How does an antibody grip a surface where charged side chains crowd around small nonpolar patches? Burying a charge costs it its water, so an interface has to compensate. That is the problem posed by a helix and its neighbouring loops and strands on our target, the BRCT domain of DNA ligase from Parabacteroides distasonis.

Target: NRSEKLKGLTIVISGTFSKHSRDEYKAMIEQHGGKNSGSVSGKTDYILAGENMGPAKLEKAAKLGVKIINEDAFLNMLE

Starting antibody Fv: VH: QVQLVQSGAEVAKPGTSVKLSCKASGYTSPYYAMQWVKQRPGQGLEWIGTIFPFNGRAGYAQKFQGKATLTADKSSKTVYMHLSSLASEDSAVYYCARIIFIGRGKEAYWGQGTSVTVSS VL: DIVMTQSHLSMSTSLGDPVSITCKASQDIEDSVAWYQQKPGQSPRRLIYSADIRDIGVPDRFTGSGAGTDFTFTISSVQAEDLAVYYCQQDYSTRDTFGGGTKLEIK

The two are predicted to dock like this:
Amino acid sequence: NRSEKLKGLTIVISGTFSKHSRDEYKAMIEQHGGKNSGSVSGKTDYILAGENMGPAKLEKAAKLGVKIINEDAFLNMLE
Amino acid sequence: QVQLVQSGAEVAKPGTSVKLSCKASGYTSPYYAMQWVKQRPGQGLEWIGTIFPFNGRAGYAQKFQGKATLTADKSSKTVYMHLSSLASEDSAVYYCARIIFIGRGKEAYWGQGTSVTVSS
Amino acid sequence: DIVMTQSHLSMSTSLGDPVSITCKASQDIEDSVAWYQQKPGQSPRRLIYSADIRDIGVPDRFTGSGAGTDFTFTISSVQAEDLAVYYCQQDYSTRDTFGGGTKLEIK
Repeated sequence: NRSEKLKGLTIVISGTFSKHSRDEYKAMIEQHGGKNSGSVSGKTDYILAGENMGPAKLEKAAKLGVKIINEDAFLNMLE
Repeated sequence: QVQLVQSGAEVAKPGTSVKLSCKASGYTSPYYAMQWVKQRPGQGLEWIGTIFPFNGRAGYAQKFQGKATLTADKSSKTVYMHLSSLASEDSAVYYCARIIFIGRGKEAYWGQGTSVTVSS
Repeated sequence: DIVMTQSHLSMSTSLGDPVSITCKASQDIEDSVAWYQQKPGQSPRRLIYSADIRDIGVPDRFTGSGAGTDFTFTISSVQAEDLAVYYCQQDYSTRDTFGGGTKLEIK
């Protein structure tokens, strides 16, 4: 199910998830025109956050103004 | 609308301390960082430190370790900076600042600044 | 701490001309540079972050470029309201640092 719903967005995946694996979320990001990045930067638009997200990434997101979303919020973006 | 409102001007004697405040309004996320910046008259900007109100942790420039202490009150959305052992070089304007996201964009917000004057 | 060096303390230019202000980092900071404008008597305003992205509401005559250690801020056509001091800032490390500032004077 390809689309451009995430076109221009850079998304970092962090933590563990209940609905899909991390690899499945990486594929979803790319299938919808987004970019998956391994590290948080000023160009990151969202962190897709699961359980056990570490405090350092949370602080970096807060400092750089990166929005944190959970699985449900992310999946709603694809509908 | 996002606003950062800082406390009023301070006049203090050398060797004393002051506590400055910065109150945030117009946002709901607890996950933010608040930066503090010093500017002496006619001088450039100096980063003092950053506090994360959601966990109370703060980091400081080496120059300001022992001079500045950042604390936060999450319920009132207010962050504080305590400056100790005041000296003439502490006379400056002190700003608080943070970054927010708006849609897909970002914007930095700055308080109006608080003037501290240290005089004998 | 990472030192950010702005080699020019001031620059003069004419209305309508382009101007570029440079900033050099003491180590590789990738694209982790912001540019601030401070007009007389005002709080600083961030114009550029991540080396080349404008904050919301910033006119497109303001651009940034660079990566690694060498960064450039450009005003493509200087206007009277651009009279200000311009600062670079790194946010690569947990201890941010500002450059010394470059004052833009308009002839």

HC and LC mark the antibody's heavy and light chains, each numbered sequentially; residues without either label belong to the target. Every structure here, and every gain, loss or tie, is computed rather than measured.

Q: Does HC R104I with LC Y49T strengthen or weaken the complex?

A: It weakens the predicted complex greatly. HC Arg104, in CDR-H3, hydrogen-bonds to the Gly8 backbone and rests against Leu9, while framework residue LC Tyr49 grazes Gly42. The mutant cannot be placed reliably, so contacts cannot show which mutation is responsible.

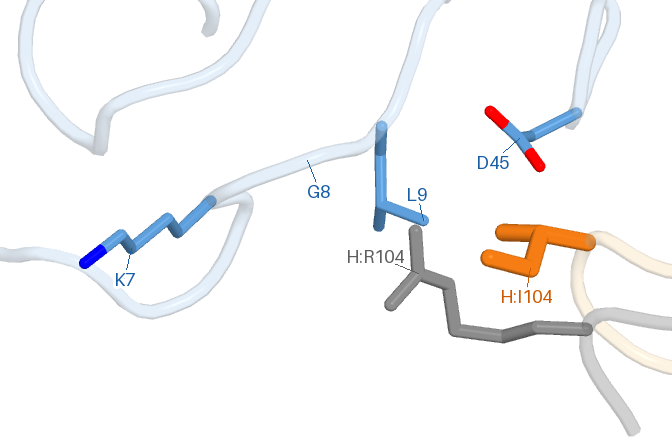
HC R104I is shown with the old side chain gray, the new one orange, and target Lys7, Gly8, Leu9 and Asp45 blue. Each close-up shows one of several predicted models, with close polar atoms joined by dashes; a bond that most other predictions lack is treated as absent in the text.

Q: Is HC I99S with HC R104F something I'd regret ordering?

A: Probably; predicted binding gets worse. HC Ser99 skims Lys63 through Gly65, as isoleucine does. HC Phe104 lacks arginine's hydrogen-bond donors and finds no lasting contact. Nearby, HC Phe101 loses Val66 and HC Lys106 loses Gly65, suggesting a looser CDR-H3.

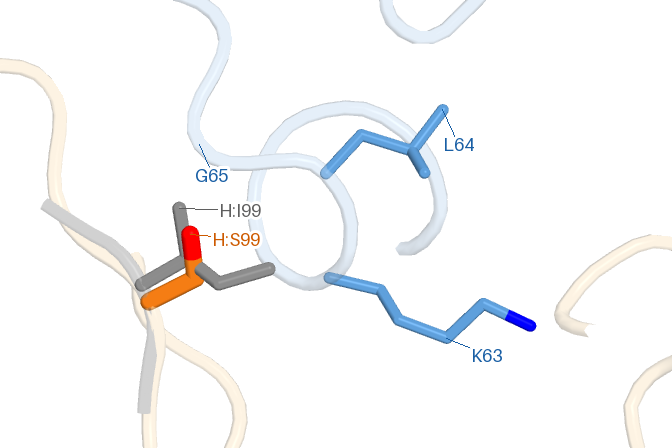
HC I99S is shown beside target Lys63, Leu64 and Gly65.

Q: How do HC A33W and HC F52Y affect the thermodynamic favourability of binding?

A: It goes down sharply in the prediction. In the parent sequence, HC Ala33 sits against helix residues Ala62 and Lys63, and HC Phe52 against Glu59 and Ala62. Tryptophan may be too large for alanine's space, but no dependable structure emerges to confirm this.

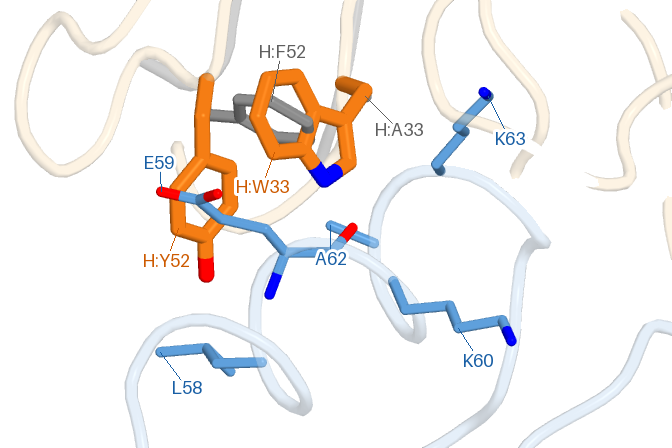
HC A33W and F52Y are overlaid on the parent pose near target Glu59, Ala62 and Lys63.

Q: Does HC I99T with LC D31N strengthen or weaken the complex?

A: It is predicted to weaken it. HC Thr99 makes firmer contact with Gly65, but neutral LC Asn31, in CDR-L1, gives up aspartate's salt bridge to Lys43. The lost charge pairing plausibly outweighs the added packing.

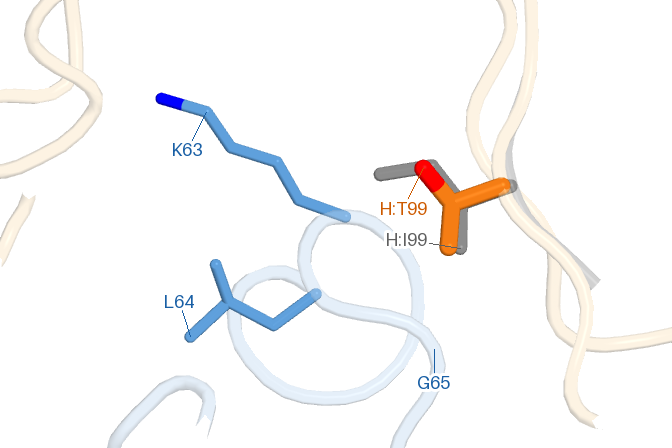
HC I99T is shown beside target Lys63, Leu64 and Gly65.

Q: Would I regret ordering HC F52L with LC D52I?

A: Not really; predicted binding is about unchanged. HC Leu52 keeps Glu59 but loses Ala62, neighbouring helix contacts thin out, and LC Ile52 forfeits a salt bridge to Lys43. New hydrogen bonds, from HC Arg104 to the Lys5 backbone and HC Lys106 to the Gly65 backbone, may compensate. The parent sequence stays.

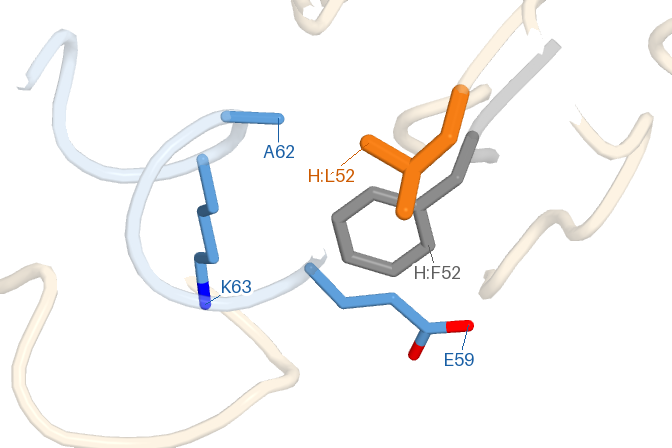
HC F52L is shown beside target Glu59, Ala62 and Lys63.

Q: How is the favourability of binding affected by HC G103L with HC E107D?

A: It is computed to go down. Neither CDR-H3 position holds the target before or after, so direct contacts do not explain this. HC Phe101 does lose Val66, perhaps because replacing a flexible glycine reshapes the loop.

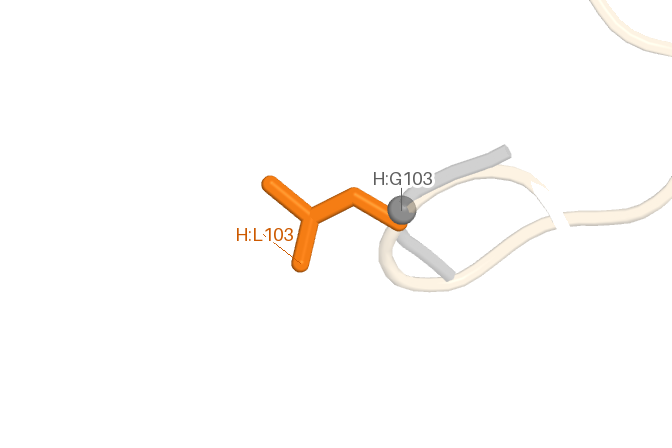
HC G103L is shown with no target residue near enough to draw.

Q: Does HC F101I with LC D91P strengthen or weaken the complex?

A: It strengthens the modelled complex, and this design becomes the parent sequence. HC Ile101 keeps the ring's contacts with Val66 and Lys67 and adds Gly65. In CDR-L3, where aspartate only brushes the helix, LC Pro91 packs against Leu64 and makes a backbone hydrogen bond to Lys63. HC Ile99 also settles onto Leu64, and HC Lys106 bonds to the Gly65 backbone. Compact nonpolar residues seem to suit this helix end, though neither mutation is tested alone.

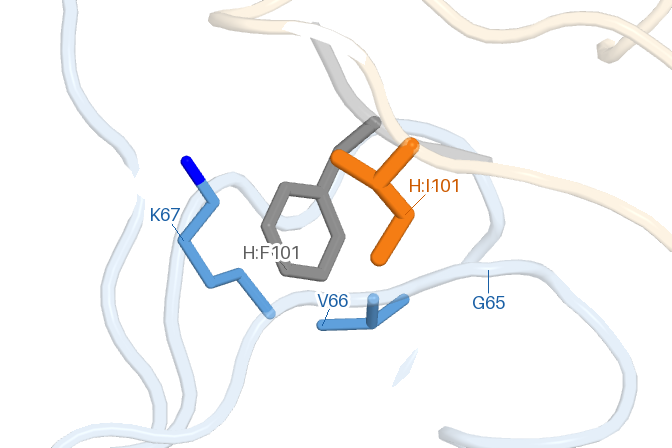
HC F101I is shown beside target Gly65, Val66 and Lys67.

Q: Is HC F54H with LC D52E an order I'd regret?

A: Probably; binding is expected to worsen. HC Phe54, in CDR-H2, covers Leu58, Glu59 and Ala62, whereas the smaller, more polar histidine reaches only Leu58. LC Glu52 preserves the Lys43 salt bridge, so reduced helix coverage is the likelier cause.

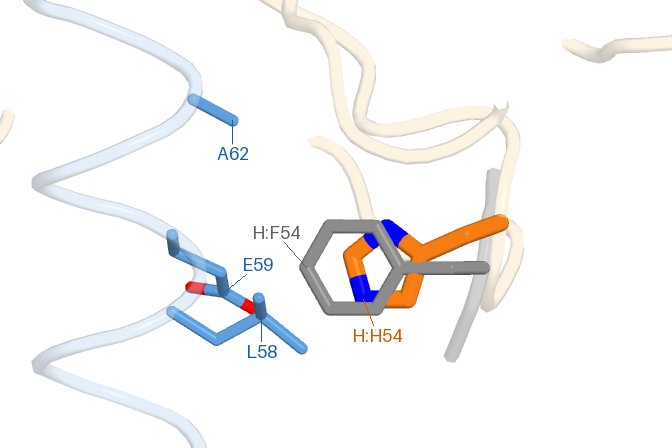
HC F54H is shown beside target Leu58, Glu59 and Ala62.

Q: What do HC F52P and LC T94G do to the favourability of binding?

A: It falls steeply in the calculation, leaving no trustworthy bound structure. Proline removes the ring lying against Glu59 and Ala62 and may distort CDR-H2. LC Thr94 only grazes Lys63, although glycine could loosen its loop.

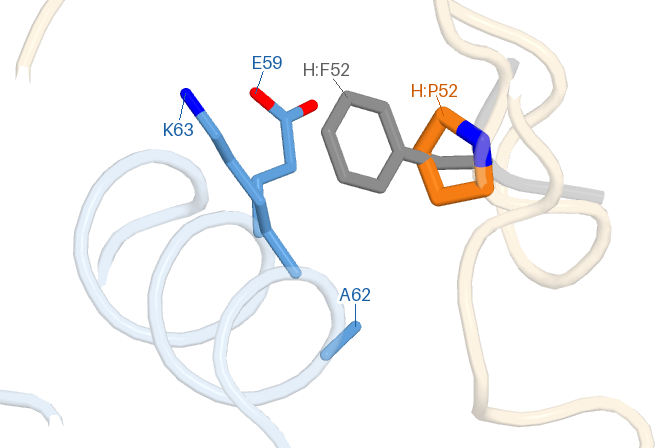
HC F52P is overlaid on the parent pose near target Glu59, Ala62 and Lys63.

Q: Does HC F52Y with HC F54W strengthen or weaken the complex?

A: Neither appreciably, by prediction, so the parent sequence stays. HC Tyr52 keeps Glu59 but loses Ala62, and HC Trp54 covers the same residues as phenylalanine. Tyrosine's acceptance here suggests that HC A33W was its more disruptive partner earlier.

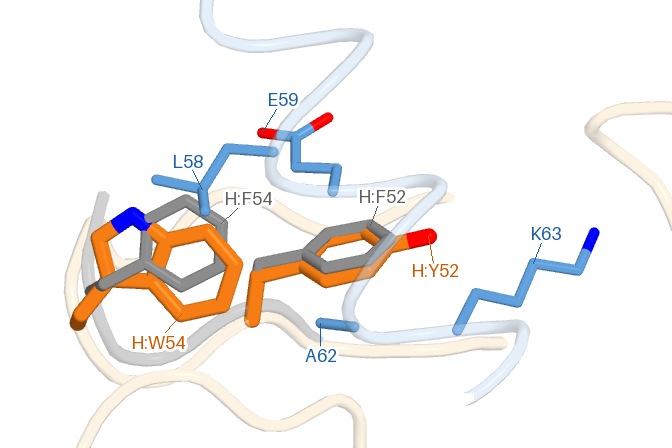
HC F52Y and F54W are shown beside target Leu58, Glu59, Ala62 and Lys63.

Q: How is the favourability of binding affected by HC I101K with HC E107Y?

A: It is predicted to go up, making this design the parent sequence. HC Lys101 leaves Gly65 through Lys67 to lie against Asp45 and Tyr46, forming a salt bridge with Asp45. Lysine's length and charge plausibly suit that acidic partner. HC Tyr107, like the glutamate, has no stable contact but could act indirectly. Meanwhile HC Tyr31 trades Leu58 for packing on Ala61 and hydrogen bonds to the Ala61 and Ala62 backbone. HC Ala33 stops packing on Ala62, and HC Phe54 on Glu59.

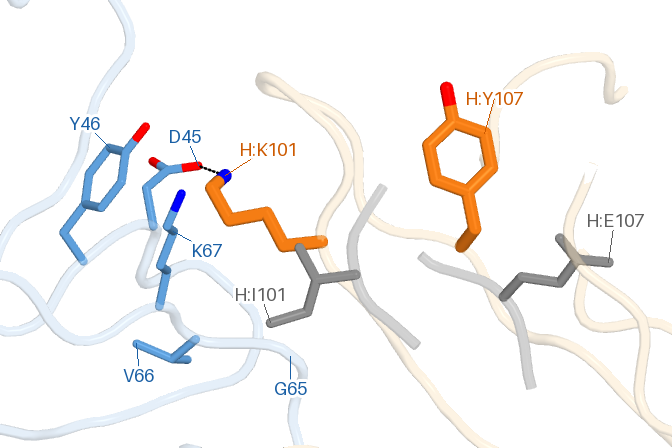
HC I101K and E107Y are shown with target Asp45, Tyr46 and Gly65 through Lys67.

Q: Would I regret ordering HC Y31T with LC D31N?

A: Probably; modelled binding gets worse. HC Tyr31, in CDR-H1, hydrogen-bonds to the backbone of Ala61, Ala62 and Val66 and reaches Ile68; short threonine merely brushes Ala62. LC Asn31 again loses the Lys43 salt bridge. Restored helix packing by HC Ala33 and HC Phe54 apparently cannot compensate.

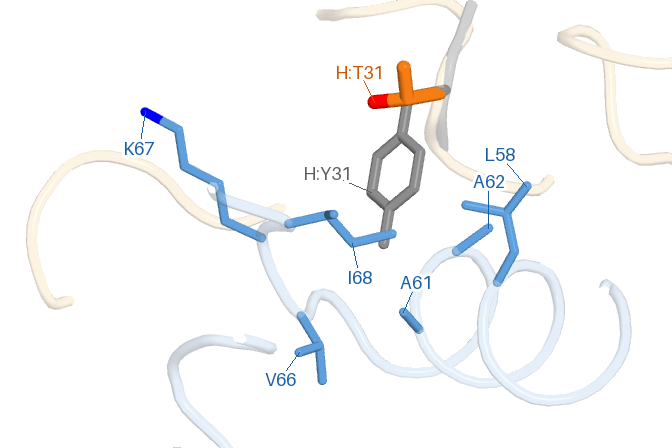
HC Y31T is shown beside target Ala61, Ala62, Val66 and Ile68.

Q: Does HC R104M with LC I53V strengthen or weaken the complex?

A: It does neither to speak of in the model, and is not carried forward. HC Met104 loses arginine's backbone hydrogen bond, now to Lys7, but retains Leu9. LC Val53 touches Lys43 as isoleucine does. A long, flexible side chain may suffice at HC 104, even uncharged.

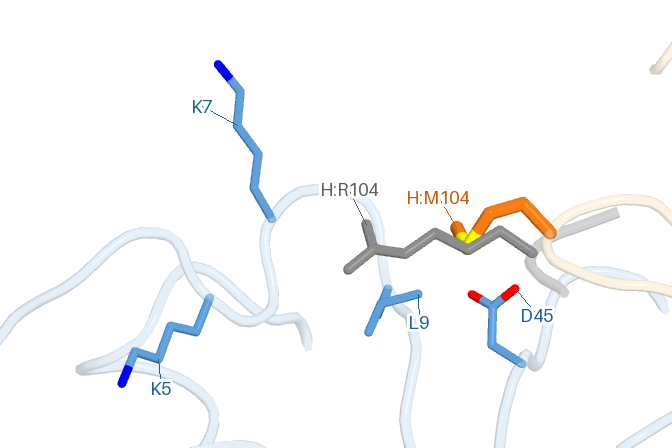
HC R104M is shown beside target Lys5, Lys7, Leu9 and Asp45.

Q: Is HC F52H with LC S50Y something I'd regret ordering?

A: Very probably; predicted binding is far worse, with no reliable placement. Histidine puts a more polar ring where phenylalanine meets Glu59 and Ala62, and tyrosine may crowd Lys43, which small LC Ser50 touches from CDR-L2. Either could be responsible.

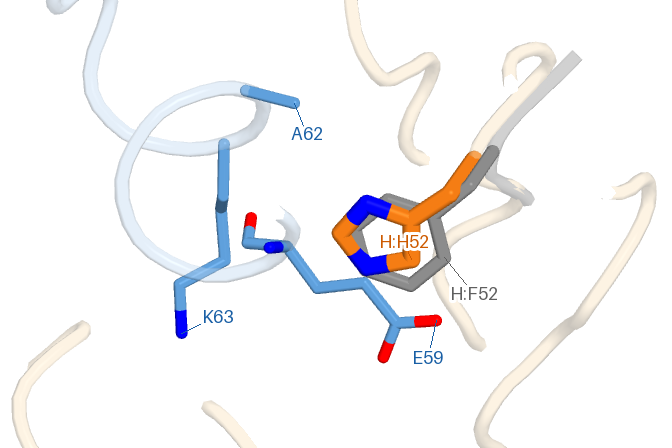
HC F52H is overlaid on the parent pose near target Glu59, Ala62 and Lys63.

Q: How do HC Y31P and HC F52Y affect the favourability of binding?

A: It is expected to go down. HC Pro31 touches Leu58, Ala62 and Ile68 but cannot supply tyrosine's hydrogen bonds, and HC Tyr52 again loses Ala62. HC Tyr32 leaves Gly65, and HC Ala33 loses its backbone bond to Ala62. Packing gained elsewhere seems a poor substitute.

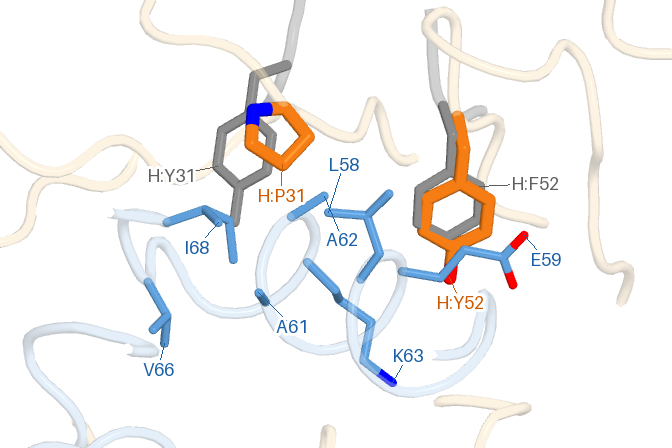
HC Y31P and F52Y are shown beside target Leu58, Glu59, Ala62 and Ile68.

Q: Does HC F54Y with LC S50K strengthen or weaken the complex?

A: It weakens the predicted complex. HC Tyr54 keeps Leu58, though neighbouring HC Asn55 loses its hydrogen bond to Glu59. LC Lys50 adds Ser41 to serine's Lys43 contact, but the salt bridges from LC Asp31 and LC Asp52 to Lys43 vanish. The added positive charge may repel Lys43 or compete for its partners.

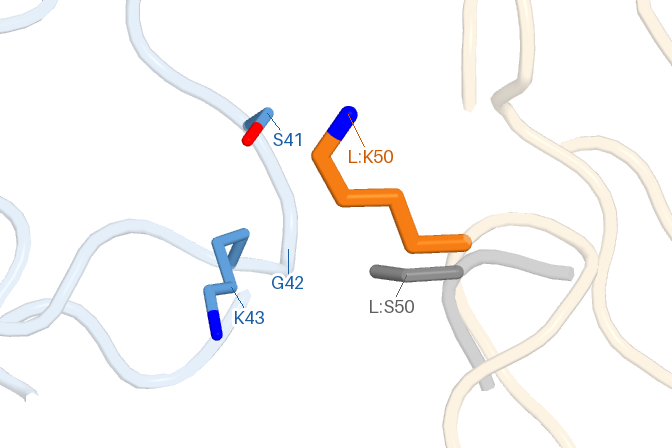
LC S50K is shown beside target Ser41, Gly42 and Lys43.

The best design carries HC F101K (by way of isoleucine), HC E107Y and LC D91P, and is predicted to bind far better than the start.

Final sequence: VH: QVQLVQSGAEVAKPGTSVKLSCKASGYTSPYYAMQWVKQRPGQGLEWIGTIFPFNGRAGYAQKFQGKATLTADKSSKTVYMHLSSLASEDSAVYYCARIIKIGRGKYAYWGQGTSVTVSS VL: DIVMTQSHLSMSTSLGDPVSITCKASQDIEDSVAWYQQKPGQSPRRLIYSADIRDIGVPDRFTGSGAGTDFTFTISSVQAEDLAVYYCQQPYSTRDTFGGGTKLEIK

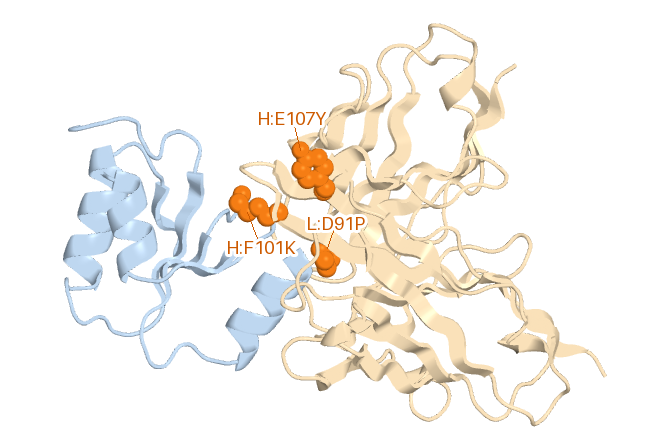
The final complex is shown with the target pale blue, the binder pale orange, and side chains differing from the start as orange spheres.

For this target, the predictions favour giving each exposed charge a partner: HC Lys101 for Asp45, HC Arg57 for Glu59, LC Asp96 for Lys63, and LC Asp31 and LC Asp52 for Lys43, with LC Asp52 apparently the more dispensable of that pair. They also favour hydrogen-bond donors that reach the target's backbone, notably HC Tyr31 and HC Lys106.

Around these, the preferred designs have largely nonpolar side chains at HC 52 and HC 54 along the helix, LC Pro91 and HC Ile99 against Leu64, and a long, flexible residue at HC 104 against Leu9. Because the mutations come in pairs, what to avoid is inferred: bulk at HC 33, bulk or positive charge at LC 50, histidine at HC 52 or HC 54, proline at HC 52, shortening HC Tyr31, and neutralising LC Asp31.